# Swapping side chains on a RecX minibinder

The starting design is a 66-residue minibinder that rests its first helix, third strand and nearby loops against regulatory protein RecX from the DPANN group.

Target sequence, possibly one domain of the protein: MKPKSLLEIADFYRKLGYRGTRLREAIQQDEDYQDILKKRAIELKNKFKITPDEKKRYVLSLDDDYEILAKCKQLEKMNLTKEDTEFIEFIKTQLEFDYRKGMIDRVNQLLKKYGK

Starting binder: SLEKRIEKAKEKIIKFTKELAADDPDLPENGTFSFTYEDGILYAKLTSPSGKVDMGPMPLKLVDDN

In silico complex, binder last:
Amino acid sequence: MKPKSLLEIADFYRKLGYRGTRLREAIQQDEDYQDILKKRAIELKNKFKITPDEKKRYVLSLDDDYEILAKCKQLEKMNLTKEDTEFIEFIKTQLEFDYRKGMIDRVNQLLKKYGK
Amino acid sequence: SLEKRIEKAKEKIIKFTKELAADDPDLPENGTFSFTYEDGILYAKLTSPSGKVDMGPMPLKLVDDN
């Protein structure tokens, strides 16, 4: 019986003893895993209304990346302080590159600051 | 001037890096920042006292929207 979620598929391989690089390689070859990833990327693109320009500009590899970008766009519609505006631009610049640590927490914190 | 804009950007990167890392116990609060500037982008790295690169490079675009 095949697992139906990303976590369940990964756990299947972990129970077989796959770890590190071998786990990544097994998952990369798993057709069900890859199909789920493709569907989630399409759903996230549609849910967060990612434009072709944004998809080209930003490296949106993880689910959180889409959420971070969408929340930055939401914050930009608010009456932000200059400092918060600059911080949002800094976060969006990281989305063009590899750093991700702490970003989702900080955009959530900013949303709460502005009543969301 | 470009030199003043770069120095201002260094202050921003340091501030924003510490805000991102506020909850990260692995990031040294007393680490050393080093900077590289190239084509309108300032890159920062934060290195632990042991000399390992712990954070970065993190780009900041120099935007003159003052």
């Amino acid at each position: 019986m095949k697992p139906k979620s990303l976590l369940e598929i990964a756990d299947f391989y972990r129970k077989l003893g796959y770890r590190g690089t071998r786990l990544r390689e097994a998952i990369q070859q798993d057709e069900d895993y890859q199909d789920i990833l493709k569907k989630r990327a399409i759903e996230l693109k549609n849910k967060f209304k990612i434009t072709p320009d944004e998809k080209k500009r930003y490296v949106l590899s993880l689910d959180d990346d889409y959420e971070i970008l969408a929340k930055c766009k939401q914050l930009e519609k608010m009456n932000l302080t200059k400092e918060d505006t600059e911080f949002i631009e800094f976060i969006k610049t990281q989305l063009e590159f590899d750093y991700r640590k702490g970003m989702i927490d900080r955009v959530n914190q900013l949303l709460k600051k502005y009543g969301k | 001037s470009l030199e003043k804009r770069i120095e201002k950007a260094k202050e921003k990167i340091i501030k924003f890096t510490k805000e991102l890392a506020a909850d990260d116990p692995d990031l040294p609060e007393n680490g050393t920042f080093s900077f590289t500037y190239e084509d309108g982008i300032l890159y920062a790295k934060l290195t632990s006292p042991s000399g390992k690169v712990d954070m970065g490079p993190m780009p900041l675009k120099l935007v003159d929207d003052n």

On the binder's helix, Phe16 and Leu20 lie against the target's Phe87 and Phe90, while Lys12 and Lys15 form salt bridges with the target's Glu86 and Glu83. On the binder's strand, Pro59 nestles among the target's Thr93, Gln94 and Phe97, and Lys61 pairs with target Glu96.

Every structure and outcome here is predicted, not measured. Each trial alters the parent sequence, meaning the best design so far.

## M55V and P59S

It would seem that M55V with P59S leaves predicted affinity lower, so neither swap is kept. Binder loop residue 55 touches target Tyr99 either way. Ser59 keeps the backbone hydrogen bond to target Gln94 and adds a hydrogen bond to Thr93, but gives up proline's snug fit against both and Phe97. That lost packing may be the cost, though the swaps are not tested separately.

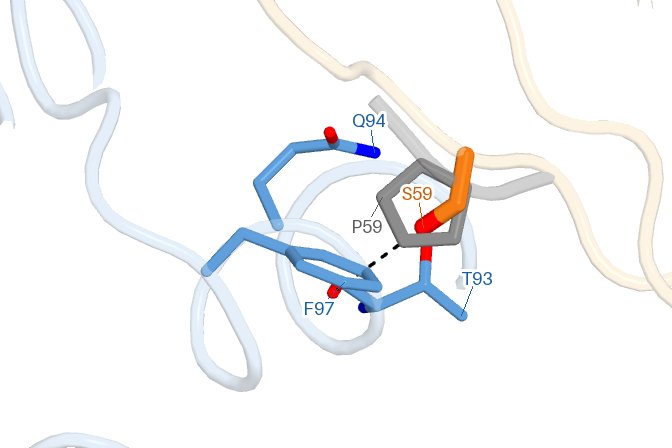
P59S by target Thr93, Gln94 and Phe97, with the old binder overlaid on the new pose (old side chain gray, new orange, target blue). Here and below, any dashes link polar atoms that lie close in one sampled model; some don't hold up in repeat predictions, and the text doesn't count them.

## K12H

Against the parent sequence, K12H is predicted to give a far poorer binder. The helix lysine lies along target Glu86 and pairs with its charge, whereas the variant cannot be placed reliably. Histidine, shorter and mostly neutral, probably cannot replace that salt bridge.

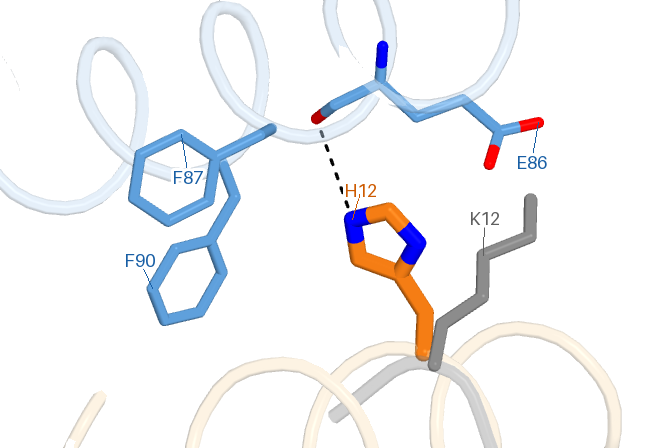
K12H with target Glu86, Phe87 and Phe90.

## K12E

K12E appears highly detrimental to predicted binding. Again, no trustworthy binding arrangement emerges. Reversing the charge would set an acid beside target Glu86, plausibly turning attraction into repulsion. Binder Lys12 stays.

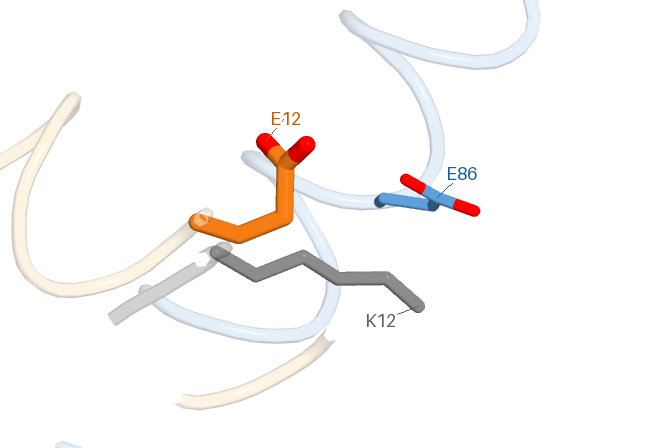
K12E near target Glu86, with the variant overlaid on the earlier pose.

## L20M and P59E

Against the target, L20M with P59E makes for a worse predicted binder, and both are dropped. On the helix, Met20 keeps leucine's contacts with target Phe87, Phe90, Tyr99 and Met103 but misses Arg106, which also loses its salt bridge to binder Asp23. On the strand, Glu59 touches only target Thr93, losing Phe97 and the backbone hydrogen bond to Gln94. Either swap could be responsible.

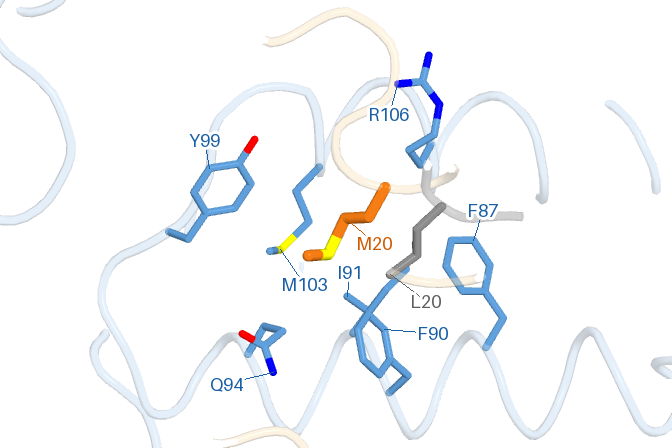
L20M among target Phe87, Phe90, Tyr99, Met103 and Arg106.

## E19R and Y43F

It would seem that E19R with Y43F leaves computed affinity higher, and both join the parent sequence. Binder Glu19 sits near target Glu83, acid against acid. Arginine removes that pairing and bridges to target Asp84 while still leaning on Phe87. On the binder's second strand, Tyr43 only grazes target Phe97, whereas phenylalanine, lacking the hydroxyl, settles against it. Better charge matching and aromatic packing may both contribute.

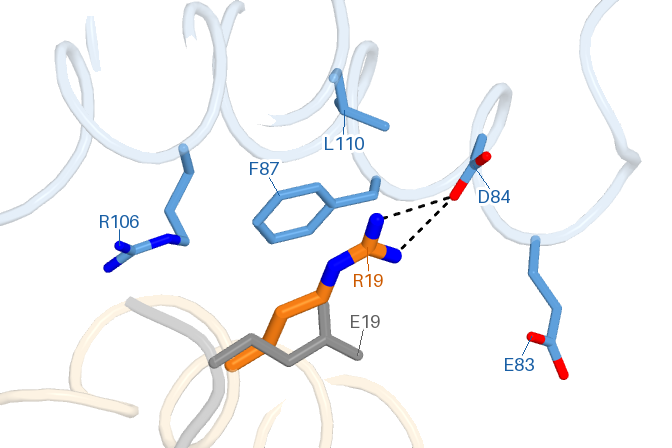
E19R with target Glu83, Asp84 and Phe87.

## K12V and F16H

Compared with the new parent sequence, K12V with F16H is predicted to bind far more poorly and is discarded. Val12 touches target Glu86 but cannot form a salt bridge, and binder Lys15 taking over that pairing brings no rescue. His16 hydrogen-bonds to the same glutamate, yet offers target Phe87 and Phe90 a smaller, more polar ring, which may add to the loss.

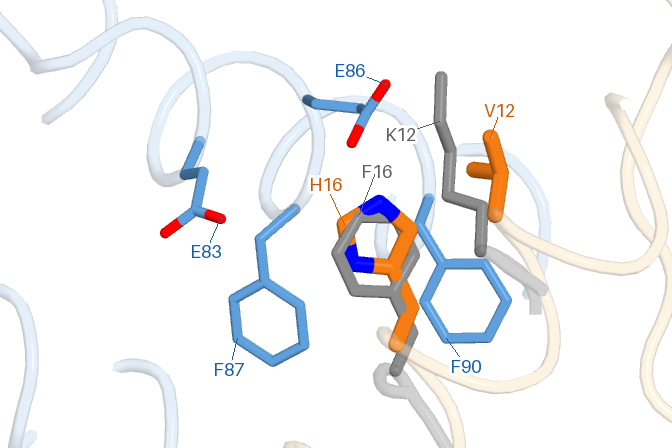
F16H and K12V with target Glu83, Glu86, Phe87 and Phe90.

## M55Y and L60M

M55Y with L60M appears roughly inconsequential for modelled binding, so the parent sequence stands. Tyr55 rests on target Tyr99 as methionine does. Met60 gives up leucine's contact with target Phe90 and only brushes Thr93. These binder positions may be tolerant, or the effects may cancel.

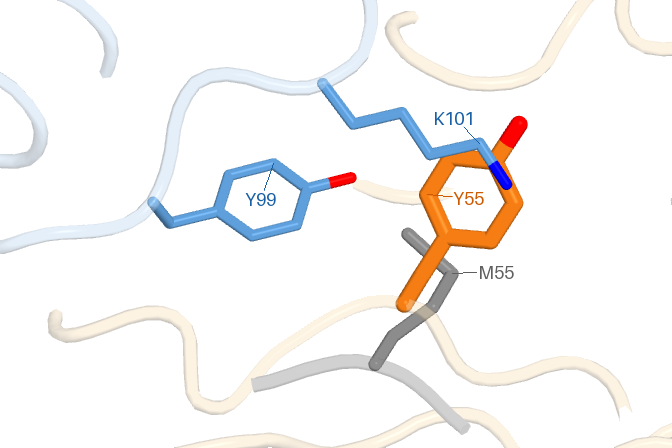
M55Y beside target Tyr99 and Lys101.

## D54L and M58L

D54L with M58L makes for a better binder in the prediction, and both swaps carry forward. Binder loop residue 54 has no consistent target contact before or after, and strand residue 58 meets target Phe90 and Tyr99 either way. The contacts do not explain the gain, though less flexible leucine might suit those rings.

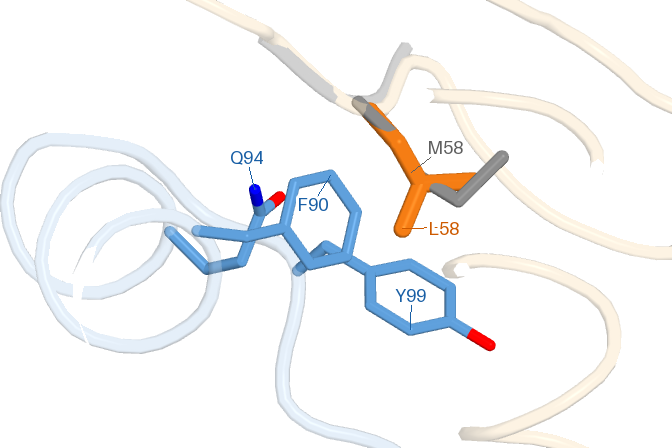
M58L with target Phe90, Gln94 and Tyr99.

## K61D

It would seem that K61D leaves predicted affinity much lower, so lysine stays. Although near the target's like-charged Arg57, binder Lys61 lies against target Thr93 and bridges to Glu96. Aspartate holds no lasting contact, and binder Leu60 slips off target Phe90 too. A short acid probably has neither the reach nor the charge for this spot.

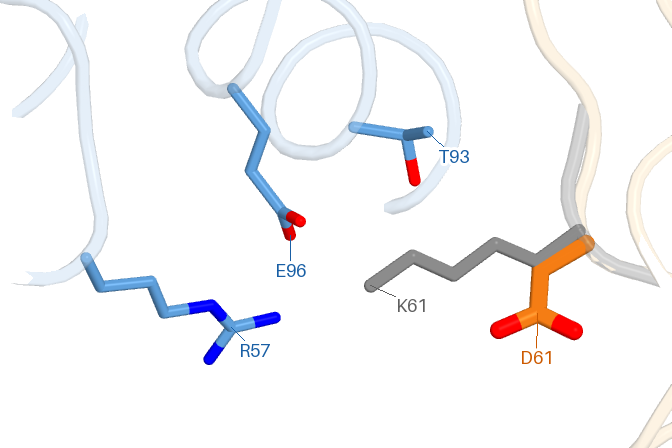
K61D with target Arg57, Thr93 and Glu96.

## D24W and L58M

Against the parent sequence, D24W with L58M is predicted to leave binding about unchanged, and neither is adopted. In the binder's loop, Trp24 trades a salt bridge with target Lys101 for packing against it. Met58 still meets target Phe90 and Tyr99. Restoring methionine without clear cost cautions against crediting Leu58 alone for the earlier gain.

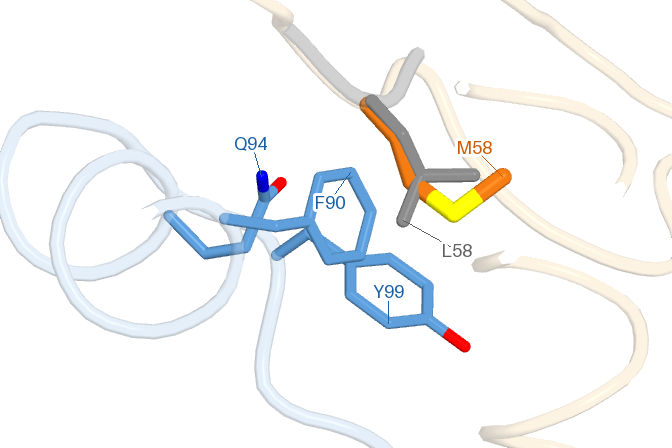
L58M with target Phe90, Gln94 and Tyr99.

## F16G and P57F

F16G with P57F appears severely detrimental to computed binding and is set aside. Glycine hardly reaches target Phe87 and Phe90, which the old ring covers, and binder Lys12 loses its bridge to target Glu86. Where Pro57 merely skims target Tyr99, Phe57 engages it and Phe97 and makes a backbone hydrogen bond to Gln94. Those additions apparently cannot offset a missing ring and a helix that glycine may loosen.

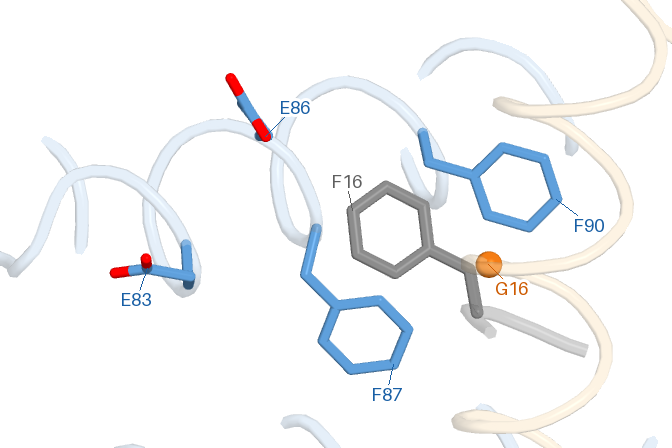
F16G facing target Glu83, Glu86, Phe87 and Phe90.

## K12F and F43L

Against the target, K12F with F43L makes for a far worse predicted binder, so neither is kept. Phe12 finds target Phe90 but forfeits the Glu86 salt bridge, while Leu43 loses the contact with target Phe97. The result fits the other replacements of binder Lys12, though the lost ring at 43 may matter too.

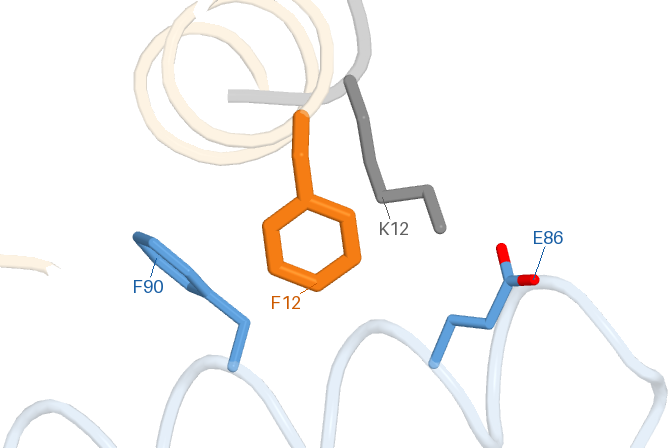
K12F with target Glu86 and Phe90.

## K61S

It would seem that K61S leaves expected affinity lower, and the parent sequence stands. Serine loses the bridge to target Glu96 and scarcely reaches Thr93. The penalty is milder than with aspartate, perhaps because serine removes the positive charge without adding a negative one.

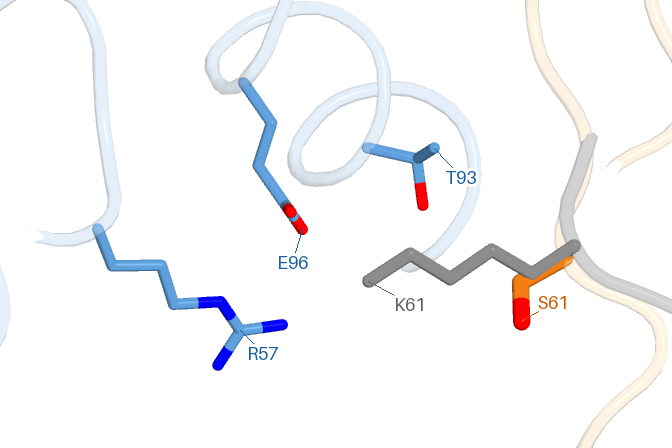
K61S with target Arg57, Thr93 and Glu96.

## T17S and K61R

Relative to the parent sequence, T17S with K61R is predicted to bind about equally well and is not carried forward. Binder helix residue 17 only grazes target Phe90 in either form. Arg61 loses lysine's contact with target Thr93 but preserves the Glu96 salt bridge, suggesting that positive charge is the main requirement.

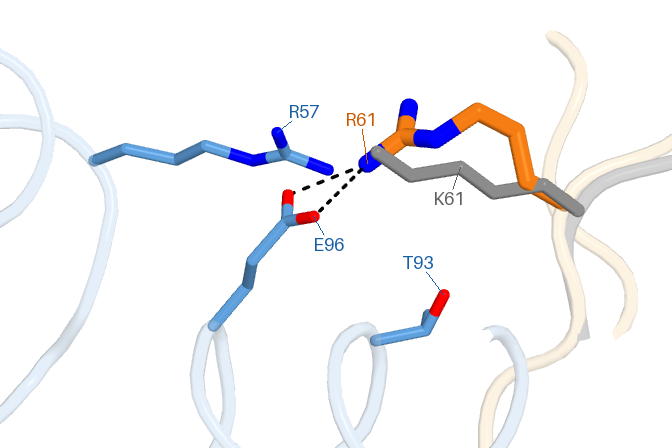
K61R with target Arg57, Thr93 and Glu96.

## P28I

P28I appears beneficial to predicted binding and enters the parent sequence. Neither residue, in the binder's second helix, holds a stable target contact. Elsewhere, binder Asp23 approaches the target's like-charged Asp105, and binder Asp24 loses its bridge to target Lys101. None of this explains the gain, which might come through the binder's own shape.

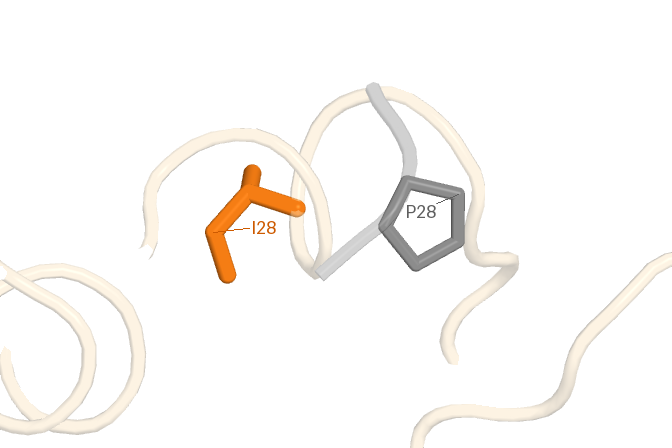
P28I, with the old binder overlaid on the new pose and no target residue near enough to draw.

## F16Y and K61E

F16Y with K61E makes for a far worse binder as modelled, and both are dropped. Tyr16 keeps the ring's contacts with target Glu86, Phe87 and Phe90 and adds a hydrogen bond to Glu86. Glu61 replaces the salt bridge to target Glu96 with facing negative charges. Given K61D, that reversal is the likelier cause, but tyrosine is never tested alone.

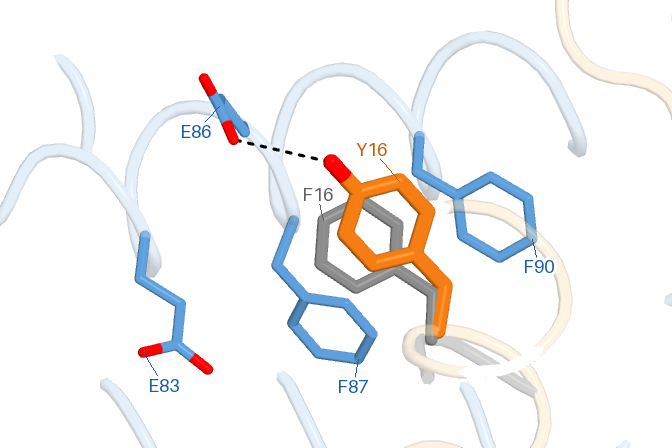
F16Y with target Glu83, Glu86, Phe87 and Phe90.

## What RecX wants from a binder

The best design carries E19R, P28I, Y43F, D54L and M58L. It has a confidently modelled interface and is predicted to bind far better than the start.

Final binder: SLEKRIEKAKEKIIKFTKRLAADDPDLIENGTFSFTYEDGILFAKLTSPSGKVLMGPLPLKLVDDN

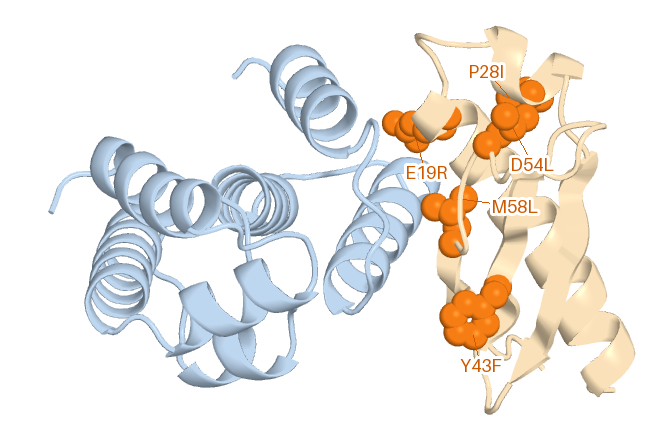
The final complex, with the target pale blue, the binder pale orange and side chains changed from the start as orange spheres.

The predictions favor a hydrophobic center flanked by positive charges. Binder Phe16 and Leu20 cover target Phe87 and Phe90, Leu58 meets target Phe90 and Tyr99, and Phe43 and Pro59 lie against target Phe97. Around them, binder Lys12, Arg19 and Lys61 pair with target Glu86, Asp84 and Glu96 respectively, and arginine seems acceptable at 61. The binder's Ile28 and Leu54 accompany gains without steady target contact.

The clearest things to avoid are neutral or acidic side chains at binder positions 12 and 61. On the less direct evidence of paired swaps, the predictions also favor keeping phenylalanine at 16 and 43, leucine at 20 and proline at 59.